The target was a homeobox domain-containing protein from the beetle Acanthoscelides obtectus, and the sequence used may represent only one domain of it.

Target sequence: MVLIYVSAPKTSNRRSRKPGLDRKPRQAYSAKQLERLETEFKLDKYLSVSKRMELSKALNLTEVQIKTWFQNRRTKWKKQLTTRLIQ

The site comprised an N-terminal strand and its adjoining loop, a helix-to-loop stretch from Lys42 to Tyr46, and a helix running from Arg73 to Leu85. The binder was a nanobody of 120 residues, numbered sequentially rather than by an antibody scheme.

Starting binder: DVQLVESGGGLVQAGGSLGLSCAASGTTFSNNGVGWYRQAPGKQREMVATSVDPDLILYADSAKGRFTISRDNAKNTVYLQMNSLKPEDTAVYYCNYVELINDDNILKYWGQGTQVTVSS

Folding the sequences together gives this model.
């Protein structure tokens, strides 16, 4: 069994962000919206500004919704991958 | 079609250092999982280090403090710097690229391996 040593990012900015207050954006995305978002995530787990704007128009979602979706999706992806790698 | 080519293996004395590299083609490492596994004769292949993304790196206990994984996404290359080598580090070292297919399944792509032999 392999033990994990996590090299965390240098993020200490906790003052200007109370994201816990809006951490639960349970948006009901359509199947078509989800399909496109997942497709784009497979191509690039991090959005450029231009791609975020493109997706915003194409999916009729705000850029904040898309940014948040990708952030949440990366967190899920890291957990999924870590779980499979430890097994 | 993904191909991984390791290099940098060889014979080194205990306490020495060795740097491995792995170049990929047919995919981009970008923000996907890439790493190093090793297999000694008669043993199971085991993870040594994996960079899940730039912010999350996993090390085996046996590697922690001695080995450093890094990646250069522009060159599509992952590296393993190995210091303070011990005879028990002797193994074939494999480059690994990991793709999450869906919520439950991953694909692991392997290189051909490079031999590291640490003499006492």
């Amino acid at each position: 069994m392999v033990l994990i040593y996590v090299s965390a990012p240098k993020t200490s900015n906790r003052r200007s962000r109370k994201p816990g207050l809006d951490r639960k954006p349970r948006q009901a995305y359509s199947a078509k919206q989800l399909e496109r978002l997942e497709t784009e995530f497979k191509l690039d787990k991090y959005l450029s500004v231009s791609k975020r704007m493109e997706l915003s128009k194409a999916l009729n979602l705000t850029e904040v919704q898309i940014k948040t979706w990708f952030q949440n999706r990366r967190t899920k992806w890291k957990k999924q991958l870590t779980t499979r790698l430890i097994q | 079609d993904v191909q991984l080519v390791e290099s940098g293996g060889g014979l080194v004395q205990a306490g020495g250092s060795l740097g491995l590299s792995c170049a990929a083609s047919g995919t981009t490492f970008s923000n996907n999982g890439v790493g190093w596994y090793r297999q000694a004769p008669g043993k199971q292949r085991e993870m040594v280090a994996t960079s899940v993304d730039p912010d999350l790196i996993l090390y085996a206990d046996s590697a922690k403090g001695r080995f450093t994984i890094s990646r250069d996404n522009a060159k599509n290359t992952v590296y393993l710097q190995m210091n303070s080598l011990k005879p028990e580090d002797t193994a074939v070292y494999y480059c690994n690229y990991v793709e999450l297919i869906n919520d439950d399944n991953i694909l692991k792509y392997w290189g051909q391996g490079t031999q590291v032999t640490v003499s006492s």

Every structure and binding effect described here was computed, and none was measured. Each variant was built on the running best and compared with it.

## Variant 1: positions 53 and 58

Serine in place of Asp53 and alanine in place of Leu58, both in CDR2, probably left the binder holding the target less tightly. One change removed a charge and the other most of a hydrophobic side chain. Neither this variant nor the starting design could be placed reliably on the target, so contacts offered no explanation. The starting design remained the running best.

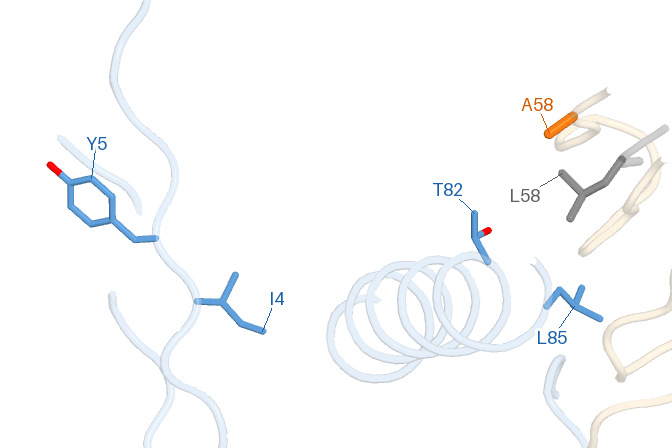
Alanine in place of Leu58 near target Ile4, Tyr5, Thr82 and Leu85, with the old side chain gray, the new one orange and target residues blue. Only one of the repeated predictions is pictured each time, with dashes for its possible hydrogen bonds; the description keeps to bonds found in a majority of the models.

## Variant 2: position 54

Phenylalanine in place of Pro54, in CDR2, likely favored complex formation by a large margin. The binder now adopted a well-defined position, with the new ring resting against target Tyr46. An aromatic partner for that tyrosine plausibly supplied an anchor, although removing proline may also have freed the backbone. Phe54 was carried forward.

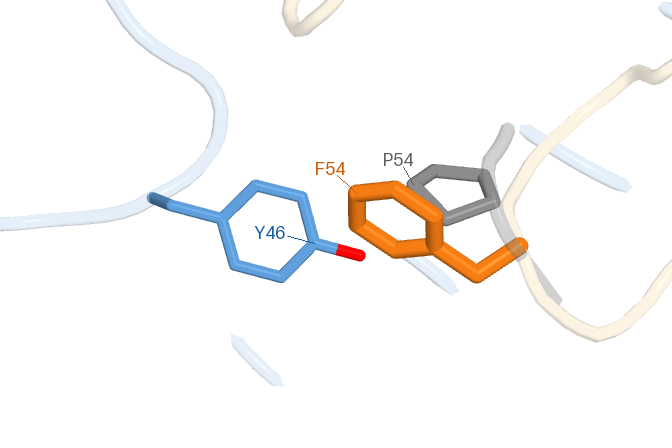
Phenylalanine in place of Pro54, with target Tyr46.

## Variant 3: positions 31 and 55

With histidines in place of Asn31 in CDR1 and Asp55 in CDR2, predicted binding weakened greatly. Asn31 had hydrogen-bonded to the backbone of target Leu43 and Lys45, while Asp55 had formed a salt bridge with target Lys78. Histidine is bulkier than either and carries no negative charge. The binder's placement became uncertain, though the loss could not be assigned to one change. Both were dropped.

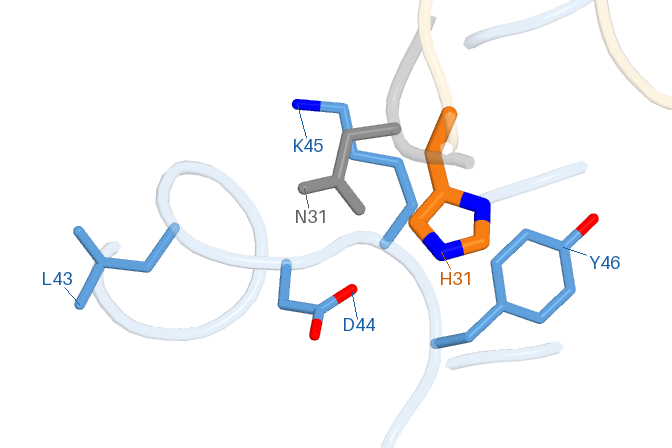
Histidine in place of Asn31, with target Leu43, Asp44, Lys45 and Tyr46.

## Variant 4: position 108

Under the variant with arginine in place of Lys108, in CDR3, interaction with the target was predicted to be disfavored. The lysine had made no lasting contact, whereas the arginine hydrogen-bonded to the backbone of target Arg84. However, the binder shifted: Asn31 lost its bonds to the target's Leu43 and Lys45 backbone, and binder Asp103 left target Gln80. The new bond apparently did not repay those losses, and Lys108 stayed.

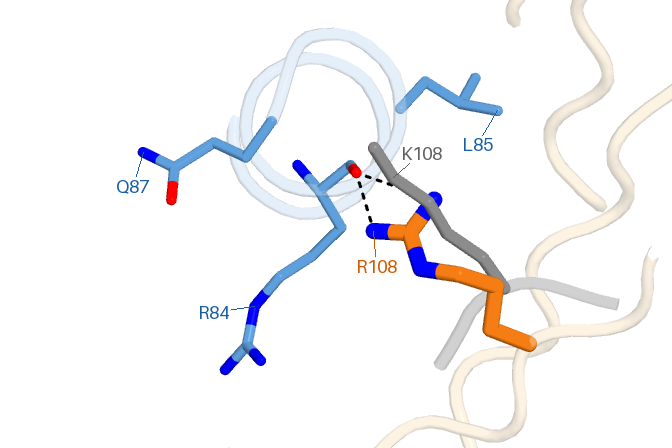
Arginine in place of Lys108, with the old binder laid onto the new pose beside target Arg84, Leu85 and Gln87.

## Variant 5: position 30

Introducing arginine in place of Ser30, in CDR1, raised the binder's predicted affinity. The serine had only grazed target Tyr46, but the longer, positive side chain formed a salt bridge with target Asp44. Neighboring Asn31 also settled against Asp44 and hydrogen-bonded to it, while giving up its bond to the Leu43 backbone. Closer engagement of this acidic residue plausibly explained the gain, and Arg30 was kept.

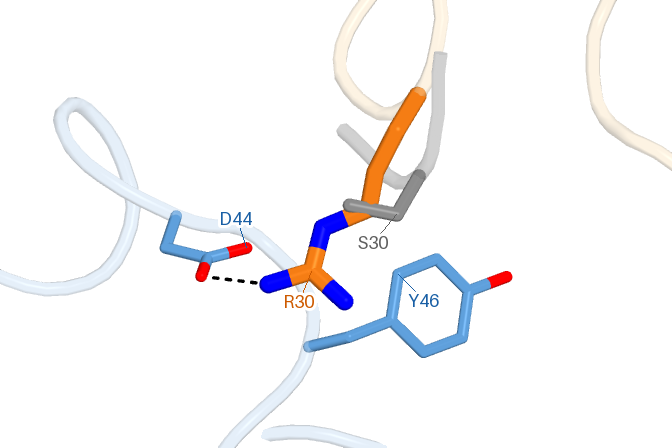
Arginine in place of Ser30, with target Asp44 and Tyr46.

## Variant 6: position 58

The affinity prediction for phenylalanine in place of Leu58 was a steep decline from the running best. The leucine had nestled against target Thr82 and Leu85. The ring kept Thr82 but met Ile86 instead of Leu85, and binder Asn31 lost a hydrogen bond to target Lys45. Both side chains are hydrophobic, which suggested that size or shape was the difficulty. Leu58 was retained.

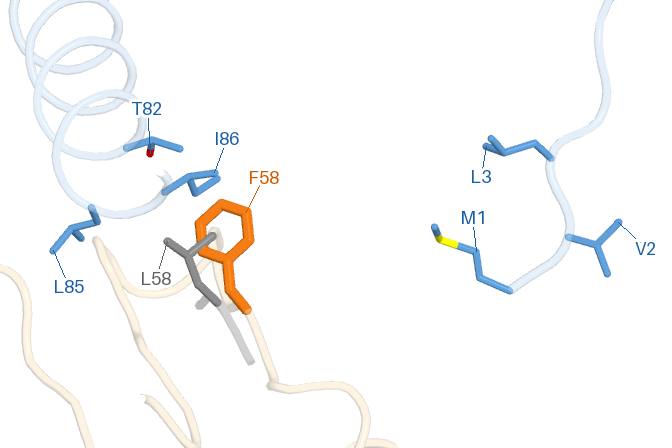
Phenylalanine in place of Leu58, with target Val2, Leu3, Thr82, Leu85 and Ile86.

## Variant 7: position 108

Arginine in place of Lys108, now tried alongside Arg30, probably left the binder holding the target about as tightly. Either side chain merely brushed target Leu85, and the earlier shift did not recur. In this setting the swap preserved the charge and added no contact, so it was not adopted.

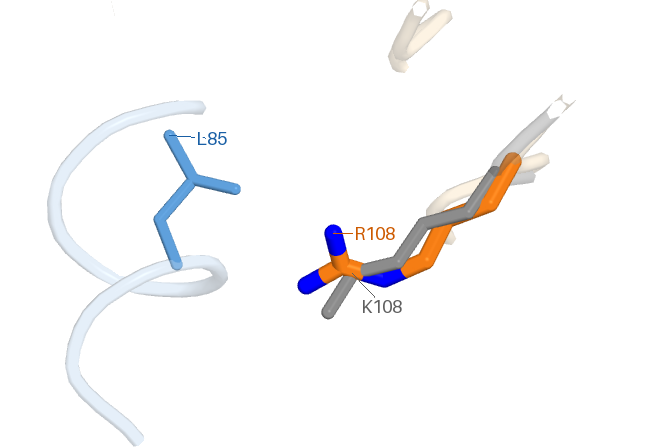
Arginine in place of Lys108, with the old binder laid onto the new pose beside target Leu85.

## Variant 8: positions 57 and 100

Tryptophan in place of Ile57 in CDR2, together with valine in place of Leu100 in CDR3, likely disfavored complex formation strongly. Despite its bulk, the tryptophan only skimmed target Leu3 and Tyr5, as the isoleucine had skimmed Ile4. The valine kept leucine's contacts with target Trp77 and Gln80 and added Leu81.

Elsewhere, binder Asn31 lost hydrogen bonds to target Asp44 and Lys45, and Asp103 parted from Gln80. The cost may therefore have arisen away from the changed positions. Neither change was isolated, and neither was kept.

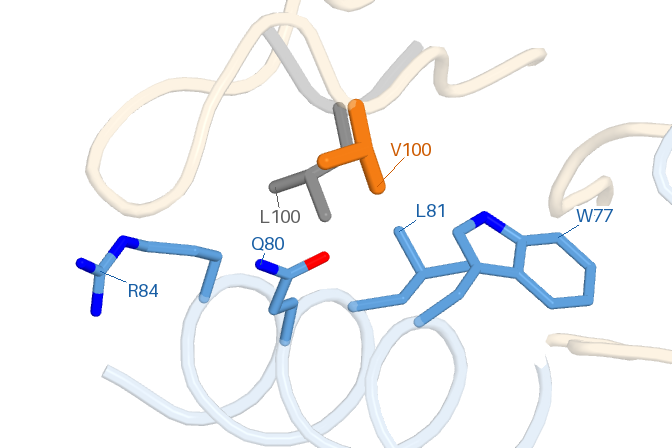
Valine in place of Leu100, with target Trp77, Gln80, Leu81 and Arg84.

## Variant 9: position 56

With aspartate in place of Leu56, in CDR2, modelled binding weakened. The leucine had lain against target Lys78, and the aspartate kept that contact while adding a salt bridge. Yet binder Asp55 lost its own bridge to Lys78, Asp53 left target Trp77, and Asn31 lost a bond to Lys45, although Arg30 gained contact with Tyr46. Another acid in this loop seemingly just competed for the same lysine, at the expense of hydrophobic surface. Leu56 stayed.

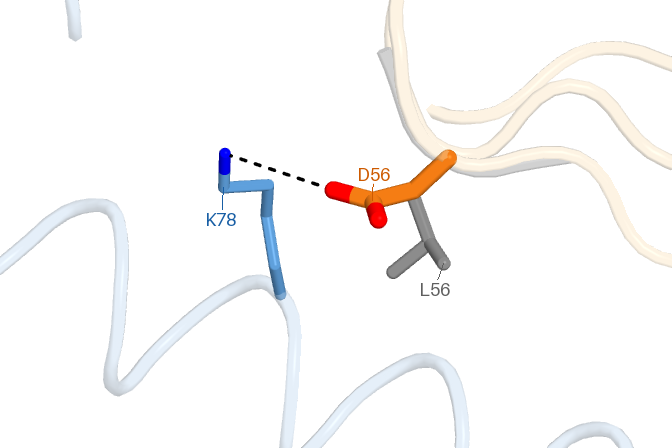
Aspartate in place of Leu56, with the old binder laid onto the new pose beside target Lys78.

## Variant 10: positions 57 and 58

Under the variant with alanine in place of Ile57 and valine in place of Leu58, interaction with the target was expected to be essentially unaffected. Position 57 lost its faint contact with target Ile4. The valine lightly touched target Thr82 and Ile86, where leucine had sat firmly on Thr82 and Leu85, and binder Asn31 no longer leaned on Lys45. The thinner contacts did not explain the even result, but a smaller aliphatic residue appeared tolerable at 58 in this pairing. The running best was unchanged.

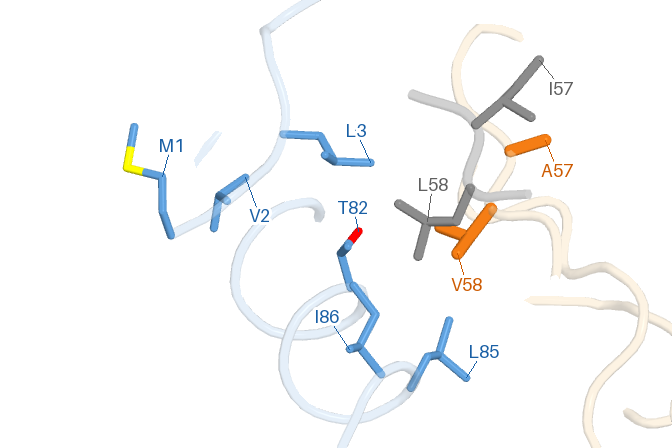
Valine in place of Leu58 and alanine in place of Ile57, with target Val2, Leu3, Thr82, Leu85 and Ile86.

## Variant 11: position 28

Introducing arginine in place of Thr28, in CDR1, kept the predicted affinity about level. Neither residue made persistent contact with the target, so the added charge had no partner. Binder Asn31 lost its contact and a hydrogen bond with target Lys45 at no evident cost. The change was set aside.

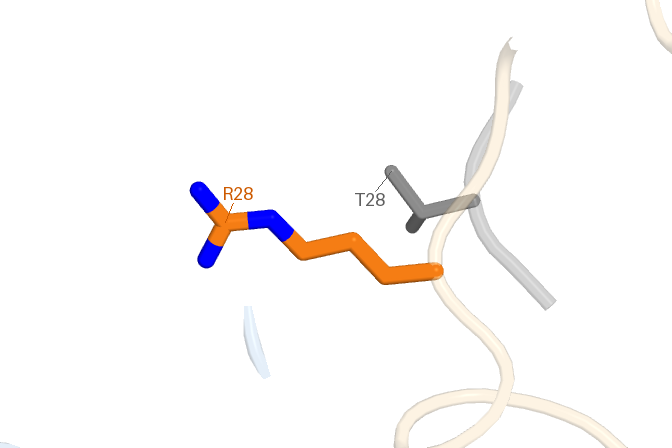
Arginine in place of Thr28, with no target residue near enough to be drawn.

## Variant 12: position 54

The affinity prediction for tryptophan in place of Phe54 showed no real departure from the running best. Where phenylalanine had pressed against target Tyr46, tryptophan hydrogen-bonded to it, while binder Asn31 lost a bond to Lys45. Either aromatic residue thus seemed able to engage the tyrosine. Phe54 remained.

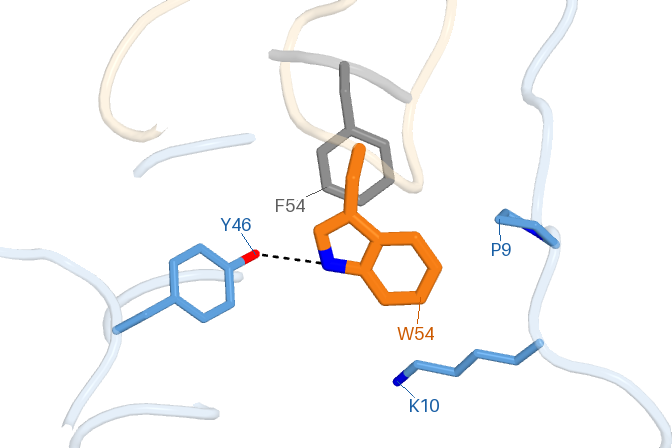
Tryptophan in place of Phe54, with target Pro9, Lys10 and Tyr46.

## Variant 13: positions 58 and 106

Serine in place of Leu58, with glutamate in place of Ile106 in CDR3, probably left the binder holding the target far less tightly. The serine lost leucine's contacts with target Thr82 and Leu85. The glutamate lay against target Arg84, as isoleucine had, and added a salt bridge to it.

The binder shifted, and its Tyr37 gained a hydrogen bond to the Leu85 backbone, Val98 a contact with Arg84, and Asp103 a salt bridge with Lys76. Meanwhile Asn31 lost its hold on target Asp44 and a bond to Lys45. The new interactions apparently could not make up for those surrendered, and both changes were discarded.

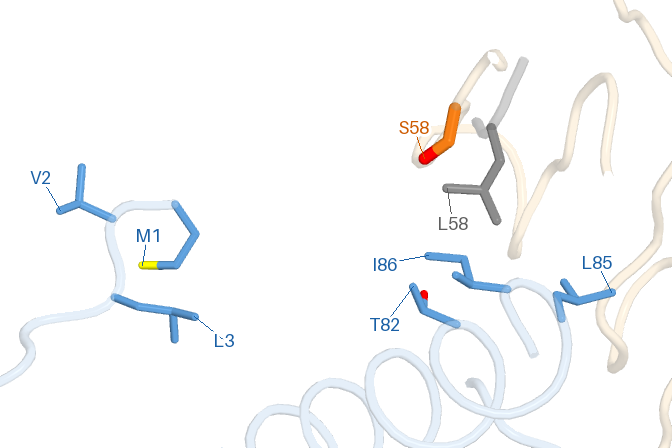
Serine in place of Leu58, with target Val2, Leu3, Thr82, Leu85 and Ile86.

## Variant 14: positions 53 and 59

Proline in place of Asp53 and isoleucine in place of Tyr59, both in CDR2, likely favored complex formation. The aspartate had touched target Tyr46, Trp77 and Lys78, hydrogen-bonding to the tyrosine and pairing with the lysine's charge. Proline kept only the contact with Trp77. Position 59 stayed in light contact with the target's N-terminal end, moving from Met1 and Val2 to Leu3 and Tyr5.

Around them, binder Val52 traded Lys78 for Trp77, Phe54 reached Lys45 and Arg30 met Tyr46. Asp55 lost its salt bridge to Lys78, and Asn31 a bond to Lys45. Better nonpolar fit may have outweighed the lost polar bonds, though neither change could be credited alone. Both were carried forward.

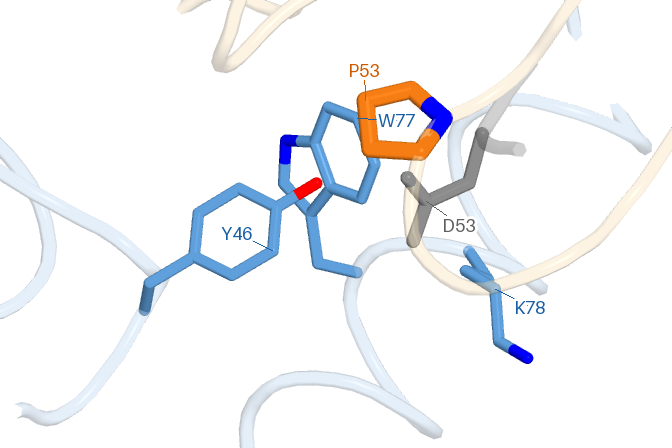
Proline in place of Asp53, with target Tyr46, Trp77 and Lys78.

## Variant 15: position 58

With serine in place of Leu58, this time alone, predicted binding weakened sharply. In the running best, the leucine touched target Ile4 on the strand as well as Thr82 and Leu85 on the helix. With serine, the binder could no longer be positioned with confidence. A small polar side chain presumably could not fill this largely hydrophobic junction, and Leu58 was retained.

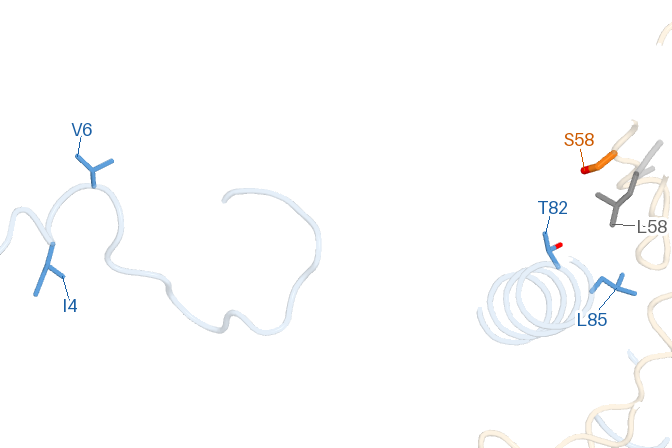
Serine in place of Leu58, with target Ile4, Val6, Thr82 and Leu85.

## Variant 16: positions 28 and 106

Under the variant with arginine in place of Thr28 and leucine in place of Ile106, interaction with the target was predicted to be favored. Unlike the threonine, Arg28 now reached the target, lying along Leu43 and hydrogen-bonding to the backbone of Lys42 and Leu43, despite the like charge of nearby Lys45. Leu106 kept isoleucine's contacts with target Arg84 and Leu85 but not Leu81, and binder Leu100 left Trp77.

The arginine's new bonds offered a plausible explanation, but the same change had been neutral alone in an earlier background, so the credit remained shared. Both changes were kept.

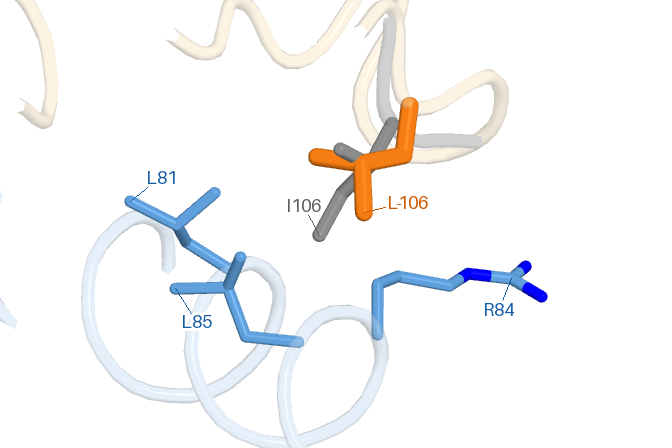
Leucine in place of Ile106, with target Leu81, Arg84 and Leu85.

## Variant 17: position 31

Introducing threonine in place of Asn31 lowered the binder's predicted affinity. The asparagine had rested on target Lys45 and hydrogen-bonded to its backbone and to Asp44. Threonine touched Lys45 and Tyr46 but made neither bond, presumably because its shorter, branched side chain could not mimic the amide. Asn31 stayed.

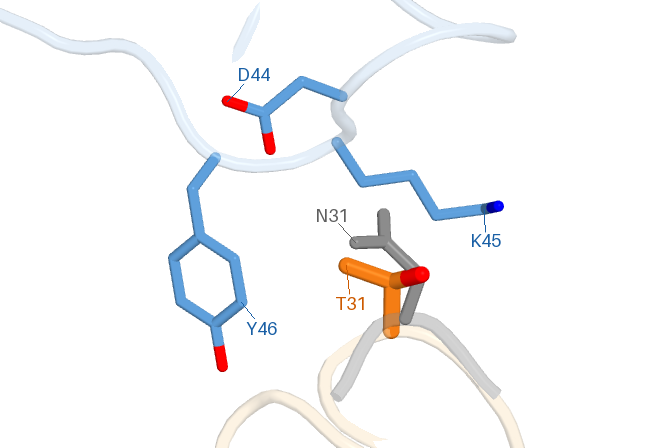
Threonine in place of Asn31, with target Asp44, Lys45 and Tyr46.

## The overall best and what the predictions favored

Variant 16 was the overall best, with a confidently modelled interface and far better predicted binding than the start. It carried Arg28, Arg30, Pro53, Phe54, Ile59 and Leu106.

Final binder: DVQLVESGGGLVQAGGSLGLSCAASGTRFRNNGVGWYRQAPGKQREMVATSVPFDLILIADSAKGRFTISRDNAKNTVYLQMNSLKPEDTAVYYCNYVELINDDNLLKYWGQGTQVTVSS

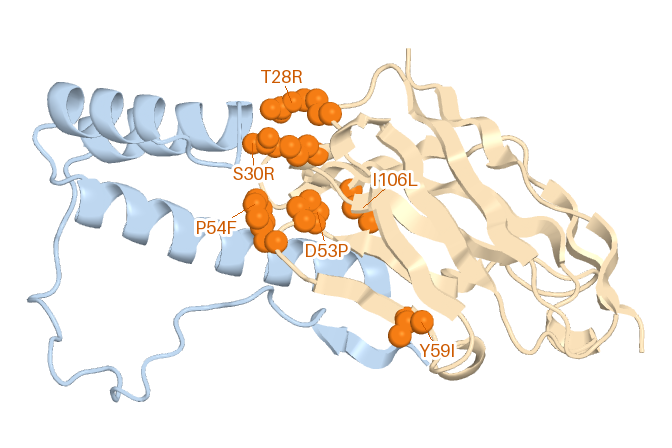
The whole final complex, with the target pale blue, the binder pale orange and side chains that differ from the start as orange spheres.

The predictions favored a largely hydrophobic CDR2. Position 54 called for an aromatic side chain, and the final phenylalanine lay among target Lys45, Tyr46, Arg74, Trp77 and Lys78. Position 58 suited a medium-sized aliphatic residue, with leucine bridging Ile4, Thr82 and Leu85. Binder Val52 and Pro53 covered Trp77, and Leu56 rested on Lys78. The backbones of binder residues 55, 57, 59 and 61 hydrogen-bonded to those of target Ser7, Tyr5, Leu3 and Met1, as paired strands do.

In CDR1, the predictions favored long, basic or hydrogen-bonding side chains facing the target's Lys42 to Tyr46 stretch: arginine at 30, asparagine at 31 and, alongside Leu106, arginine at 28. Arg30 ended against Tyr46, leaving Asn31 to engage Asp44. In CDR3, aliphatic residues at 98, 100 and 106 lined the target helix from Gln80 to Leu85, while Asp103 and Asp104 paired with target Arg73 and Arg84.

The predictions argued against serine or phenylalanine at 58, aspartate at 56 and threonine at 31. More broadly, they disfavored adding a salt bridge or hydrogen bond when it shifted the binder or displaced contacts already in place.